Target, a bacterial methylmalonyl-CoA epimerase: MLGQLNHVAIAVPNVREAGEMYRTKFGAKVSDAVPQPDHGVTTVFVDLGNTKLELLEPLGENSPIAGFLAKNPRGGIHHVCIEVDDIDAACEQVTSEGITITGTGKPRVGAHGKPVVFLHPKDLYGTLVELEQA

Starting design, a 74-residue minibinder: QREKARQLEAILDAMVQADANGDSDEVLRLAREFQRVLARADVGYPGVNSNLHRFELFIPVLYELEEEAKRRNQ

The predicted pose of the binder on its target:
């Protein structure tokens, strides 16, 4: 059921600084910074060819990344996103295995325009996992 | 769904305050309430509910607060 790793989301204090570090020190391909105020983040992608790092900086007063950084001031992995071929089948299977899907338990359109669900970290060794329809 | 977003924001504010006060029981109660409200927020319309993804992004920090509160209660 699990396909490609779509991205690893990493909370950072400053996406332009972190992106520049990846570009200059690792020679990575790094996107422009893109504000996403509806999600409370500014994003920069580091393209690795086979996947990408999604760097997240707080945007706005109620950013979920600000709260994360208050507990993890140097930054850290926020969630991972793994592609699935059939999101509805994936939801049925993870539920049958006792894994909690957050929210309503049903897919909804995510930030990238594809159906997604999130799996609660209590069932995944403290890791927030996003499943995204390929 | 704007009403659900305001409710979720109020719960988040209350959790921050309860954590600051060391009120572990209240942190745990509010974490359960957050999940309950979030589970019901998707009765609305996709365009009206565009902010729901934002609230799932709080789950890692809320999980940290919840686990810390459980440890204090042991």
């Amino acid at each position: 059921m699990l396909g490609q790793l779509n991205h690893v989301a990493i909370a950072v204090p400053n996406v332009r600084e972190a992106g520049e570090m990846y570009r200059t020190k690792f020679g990575a391909k790094v996107s422009d910074a893109v504000p996403q105020p509806d999600h409370g983040v500014t994003t920069v992608f580091v393209d690795l060819g086979n996947t990408k790092l999604e760097l997240l900086e707080p945007l706005g007063e109620n950013s979920p990344i600000a709260g994360f950084l208050a507990k993890n001031p140097r930054g850290g992995i926020h969630h991972v996103c793994i592609e699935v071929d059939d999101i509805d089948a994936a939801c049925e299977q993870v539920t049958s295995e006792g894994i909690t899907i957050t929210g309503t338990g049903k897919p909804r359109v995510g930030a990238h325009g594809k159906p997604v669900v999130f799996l609660h970290p209590k069932d995944l060794y403290g890791t927030l996992v996003e499943l995204e329809q390929a | 769904q704007r009403e659900k977003a305001r409710q979720l924001e109020a719960i988040l504010d209350a959790m921050v305050q309860a954590d600051a006060n060391g009120d572990s029981d209240e942190v745990l109660r509010l974490a359960r309430e957050f999940q309950r409200v979030l589970a019901r927020a998707d009765v609305g319309y996709p365009g009206v509910n565009s902010n729901l993804h934002r609230f799932e992004l709080f789950i890692p920090v809320l999980y940290e607060l919840e686990e810390e509160a459980k440890r204090r209660n042991q």

The binder sits mainly on its third helix. Its Leu57 to Val61 stretch lies against a largely nonpolar target surface that includes Pro64, Phe68, Phe118 and Leu128, while its Glu56 forms a salt bridge with target Arg108. From helix 2, Leu38 rests on target Gly103, and from helix 1, Asp19 pairs with target Lys71. Every structure and binding effect here is computed rather than measured. Each round mutates the reference, meaning the best design so far.

## Round 1: Y63Q, E64Y

With Y63Q and E64Y, computed binding goes down sharply, and the variant cannot be placed reliably. Binder Tyr63 normally covers target His120, Pro121, Lys122 and Gly126, and Glu64 hydrogen-bonds to target Asn72. Losing either the broad ring or the polar link could be responsible.

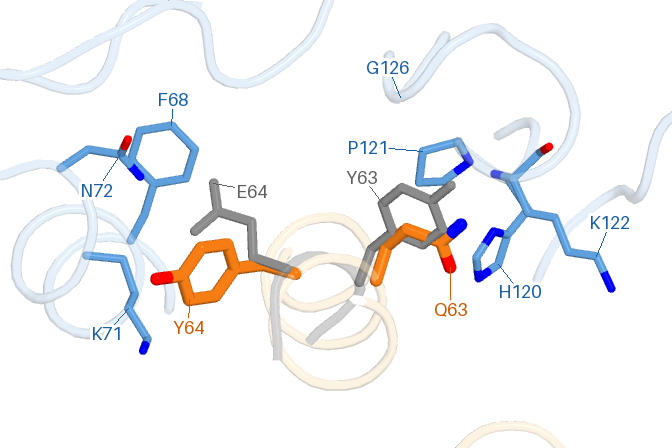
Y63Q and E64Y laid onto the reference pose near target Asn72, His120 and Pro121, with old side chains gray, new ones orange and target residues blue. Only one of the repeated predictions is pictured each time, with dashes for its possible hydrogen bonds; only those that persist from model to model count as bonds in the text.

## Round 2: L12F

L12F is computed to be favorable and becomes the reference. In helix 1, Leu12 has no lasting target contact, whereas phenylalanine reaches target Gly67. Binder Glu9 also meets target Asn62, while binder Phe58 leaves target Ser63. A larger, aromatic side chain may help seat this helix.

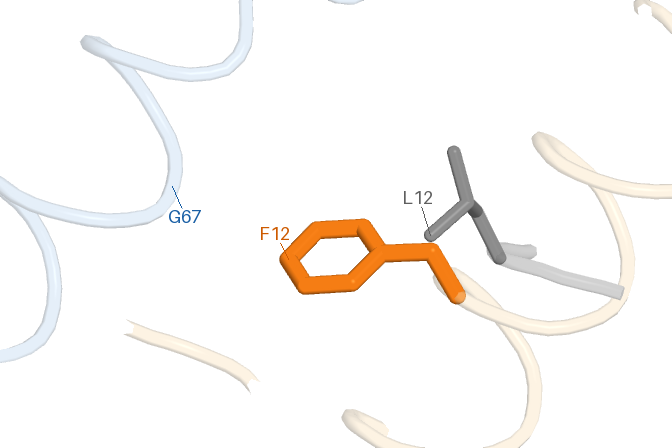
L12F beside target Gly67.

## Round 3: V43A

V43A leaves computed binding about level and is not kept. The loop valine touches target Thr104 and the shorter alanine does not, so this contact seems dispensable.

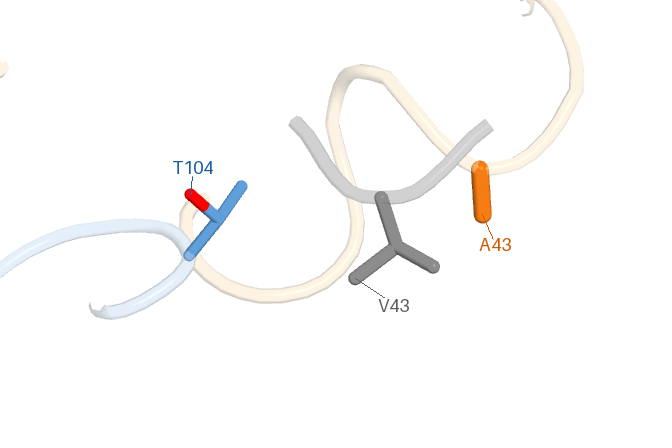
V43A beside target Thr104.

## Round 4: F12Y

F12Y roughly ties the reference in silico, so Phe12 stays. Tyrosine only grazes target Gly67, binder His53 loses its hydrogen bond to target Arg108, and binder Val61 leaves target Lys71. Close packing on Gly67 therefore may not fully explain round 2.

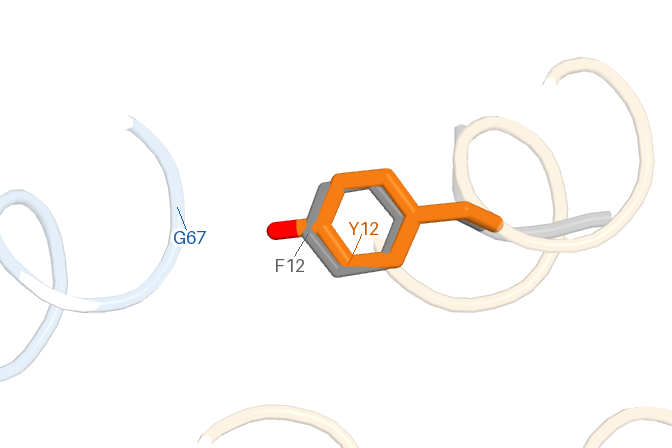
F12Y beside target Gly67.

## Round 5: L38N

L38N makes the design far less likely to bind, by the model, and no dependable pose emerges. Leu38 lies on target Gly103, where the lack of a side chain leaves backbone accessible. Polar asparagine probably replaces that packing poorly, though it could also unsettle the binder's fold.

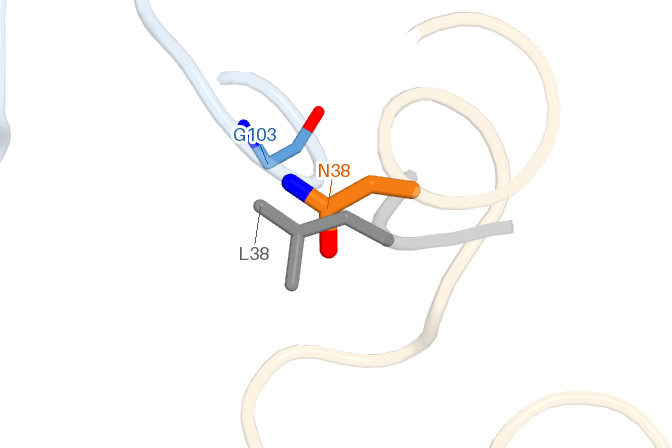
L38N laid onto the reference pose near target Gly103.

## Round 6: K4L

After K4L, the modelled interaction is essentially unchanged, and the reference stands. Neither side chain at this helix 1 position holds a target contact. Elsewhere, binder His53 gains a hydrogen bond to the target's Val109 backbone, and binder Val43 leaves target Thr104.

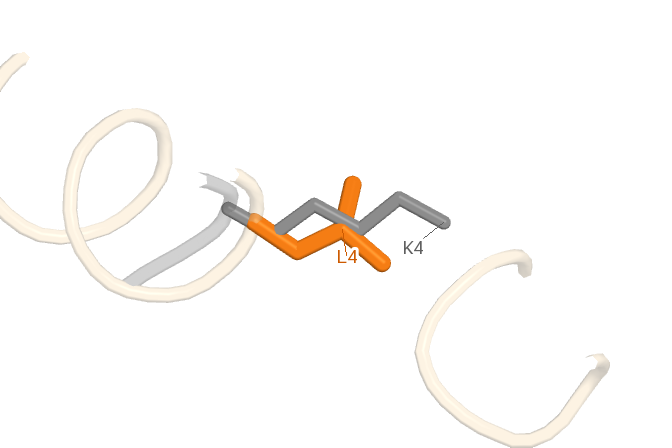
K4L, with no target residue near enough to draw.

## Round 7: V61Y, Y63T

Together, V61Y and Y63T underperform badly in silico. Tyr61 keeps valine's target partners, Gly67, Phe68 and Lys71, but Thr63 only brushes target His120 and Pro121. Binder Glu9, Phe12 and Val43 also lose contacts. As in round 1, removal of the Tyr63 ring is a plausible cause, but it is not isolated.

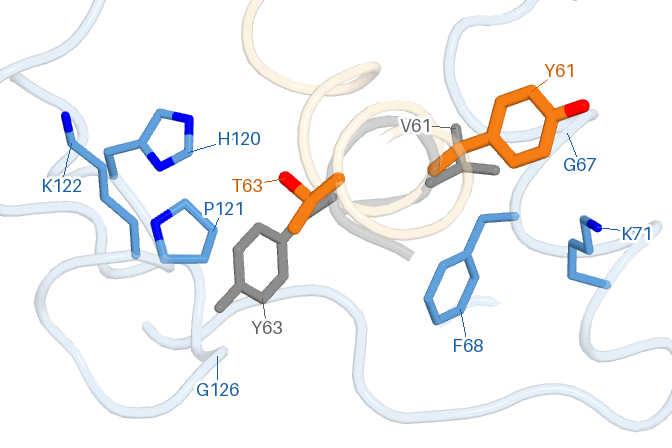
V61Y and Y63T near target Phe68, Lys71, His120 and Pro121.

## Round 8: H53D

H53D is computed to be about neutral and is set aside. Aspartate still lies against target Arg108 but lacks histidine's hydrogen bond. Placing a negative charge near this arginine brings no evident benefit.

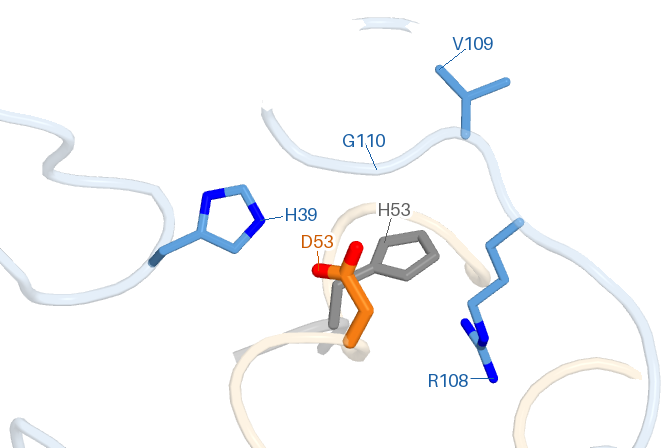
H53D near target His39, Arg108 and Val109.

## Round 9: E9K, L57Y

With E9K and L57Y, computed binding holds about steady, so neither is kept. Lys9 touches target Asn62 without glutamate's hydrogen bond. Tyr57 retains leucine's contacts and adds target Val41, Leu56, Ile65 and His79. However, the pose shifts and links to target Lys71, Thr102 and Thr104 are lost, perhaps offsetting the extra packing.

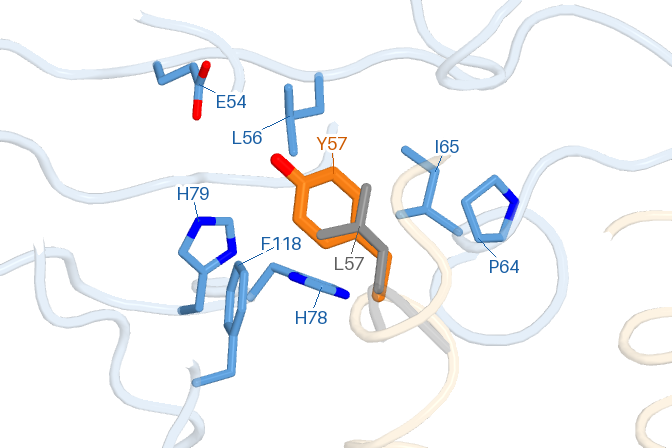
L57Y among target Leu56, Pro64, His78, His79 and Phe118.

## Round 10: E9Q, R54L

E9Q and R54L make the modelled interaction much weaker, leaving the binder's placement uncertain. In the reference, Glu9 hydrogen-bonds to target Asn62 and Arg54 lies against target His39. Position 9 accepts a change in round 9, which casts some suspicion on R54L.

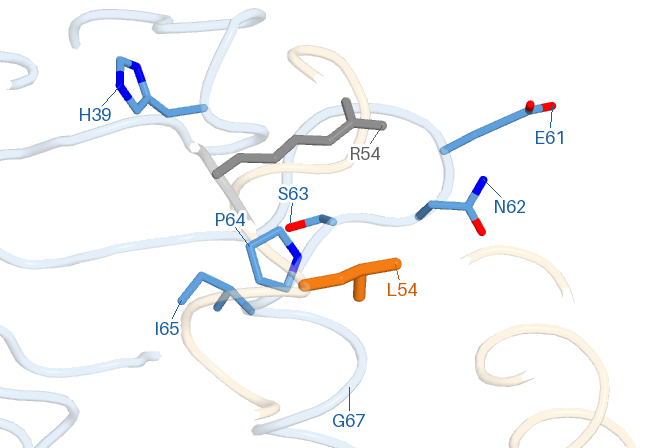
R54L laid onto the reference pose near target His39, Asn62 and Pro64.

## Round 11: E9T, P60S

With E9T and P60S, computed binding goes up sharply, and both enter the reference. Thr9 gives up target Asn62, and Ser60 only skims target His78 and Leu128, where proline packs against both and Phe68.

The pose shifts: binder Phe12 moves from target Gly67 to Pro64, and binder Asp13 and Val16 settle on target Asn62. Binder Asp19 and Val43 lose target Lys71 and Thr104, respectively. The local losses do not explain the gain. Removing a proline, which disrupts helical hydrogen bonding, may let helix 3 sit better, but neither mutation is tested alone.

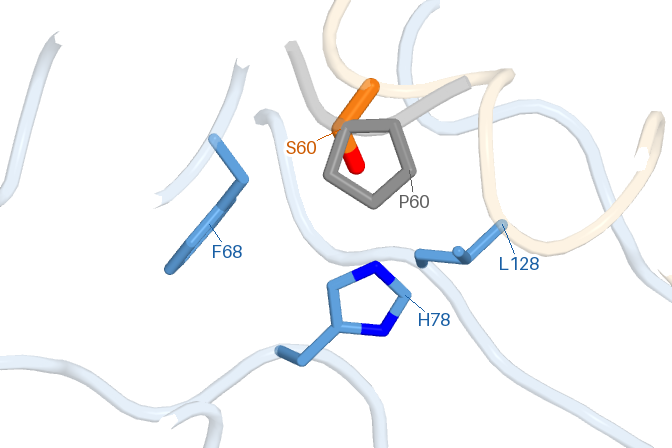
P60S near target Phe68, His78 and Leu128.

## Round 12: V16L, Q17W

The pair V16L and Q17W is computed to be unfavorable. Leu16 extends valine's contact with target Asn62 to Ser63, but Trp17 loses glutamine's hydrogen bond to Asn62 and finds no steady partner. This polar target loop may prefer a hydrogen bond to added bulk.

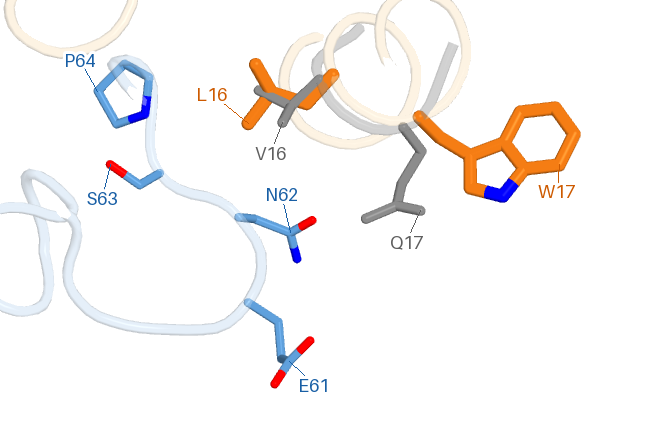
V16L and Q17W near target Asn62 and Ser63.

## Round 13: S50L, I59N

Carrying S50L and I59N, the design is less likely to bind, by the model. Leu50 keeps target Asp38 and adds His39, while Asn59 scarcely reaches isoleucine's target partners Thr102, Pro121 and Leu128. A polar amide probably suits that mostly nonpolar patch poorly, although neighboring contacts also rearrange and S50L may contribute.

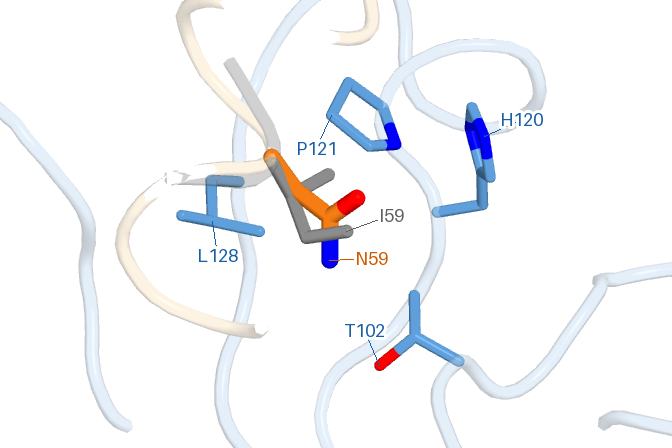
I59N near target Thr102, Pro121 and Leu128.

## Round 14: V16Y, E56Y

V16Y with E56Y sends computed binding far down. Tyr16 keeps target Asn62 and adds Ala66. Tyr56 lies against target Thr102, Arg108 and Phe118 but cannot form glutamate's salt bridge to Arg108. The extra packing may be a poor trade for that charge pair.

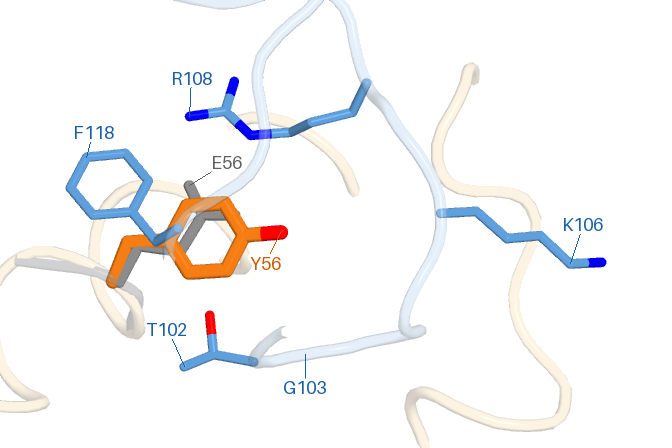
E56Y near target Thr102, Arg108 and Phe118.

## Round 15: E66K

E66K makes little difference in silico and is not adopted. Glu66 only just reaches target His120, and lysine has no steady contact, so charge seems unimportant at this edge.

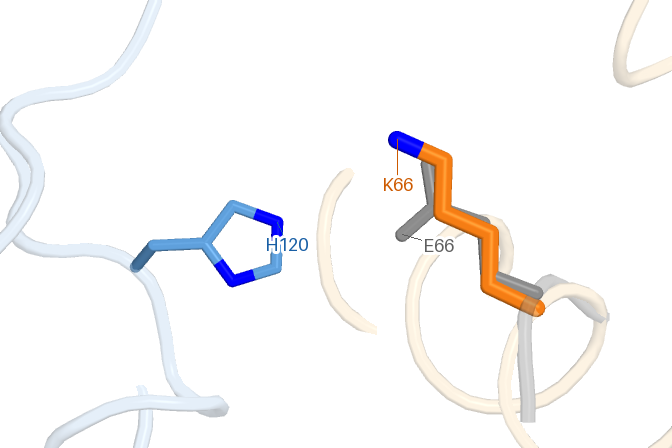
E66K beside target His120.

## Round 16: F12Y, Q35L

With F12Y and Q35L, the modelled interaction gets weaker. Tyr12 keeps target Pro64 and adds a hydrogen bond to the Asn62 backbone, while Leu35 sits more fully on target Gly103 than glutamine does. These gains do not explain the result, though binder Glu56 does lose its packing against target Arg108.

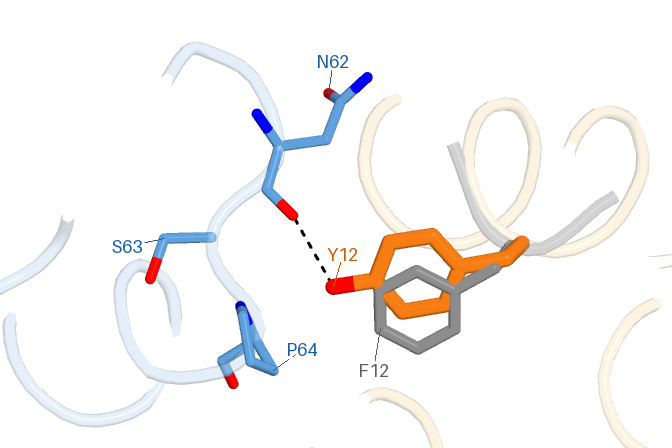
F12Y near target Asn62, Ser63 and Pro64.

## Round 17: H53N, E56W

H53N plus E56W is computed to be strongly unfavorable. Asn53 hydrogen-bonds to target His39, and Trp56 hydrogen-bonds to target Thr102 while touching Val116 and Phe118. Both positions let go of target Arg108. Alongside round 14, this suggests that the salt bridge is hard to replace.

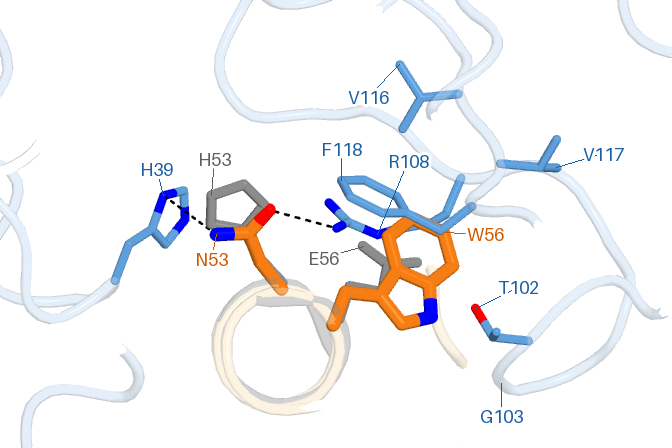
H53N and E56W near target His39, Thr102, Arg108 and Phe118.

## Round 18: Q35T, L38Q

Q35T and L38Q underperform by a wide margin in silico, with no trustworthy pose. In the reference, Gln35 hardly meets target Gly103, whereas Leu38 covers both Gly103 and Thr104. Given round 5, the polar replacement of Leu38 is the likelier cause.

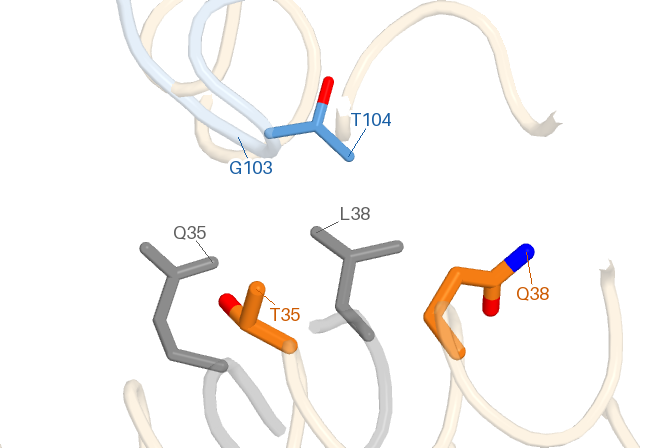
Q35T and L38Q laid onto the reference pose near target Gly103 and Thr104.

## The final design and what the target wants

The best design comes from round 11 and carries E9T, L12F and P60S. By the model, it is far more likely to bind than the start, and its interface is predicted with confidence.

Final sequence: QREKARQLTAIFDAMVQADANGDSDEVLRLAREFQRVLARADVGYPGVNSNLHRFELFISVLYELEEEAKRRNQ

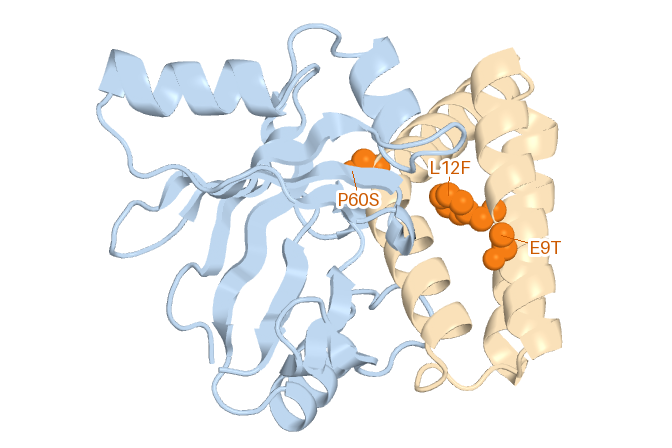
The final complex, with the target pale blue, the binder pale orange and the side chains from E9T, L12F and P60S as orange spheres.

The predictions favor an interface carried by helix 3. It offers acidic Glu56 to target Arg108, nonpolar Ile59 to target Pro121 and Leu128, aromatic Tyr63 to target His120 through Lys122, and Arg54 to target His39. Support for each comes from paired mutations and is tentative. Binder Leu57 supplies nonpolar packing on target Pro64 and His78, where tyrosine also appears to fit.

Single mutations support nonpolar Leu38 against target Gly103 and an aromatic ring at binder position 12. The predictions also favor Thr9 and Ser60 together, and possibly a hydrogen-bonding residue at binder position 17 facing target Asn62. Binder positions 4, 43, 53 and 66 tolerate the single changes tried.

The predictions argue against polar amides at binder position 38 and, less certainly, against polar replacements for Ile59 or Tyr63 and aromatics in place of Glu56. Bulky side chains that add contacts while existing polar links are lost bring no predicted gain in binding.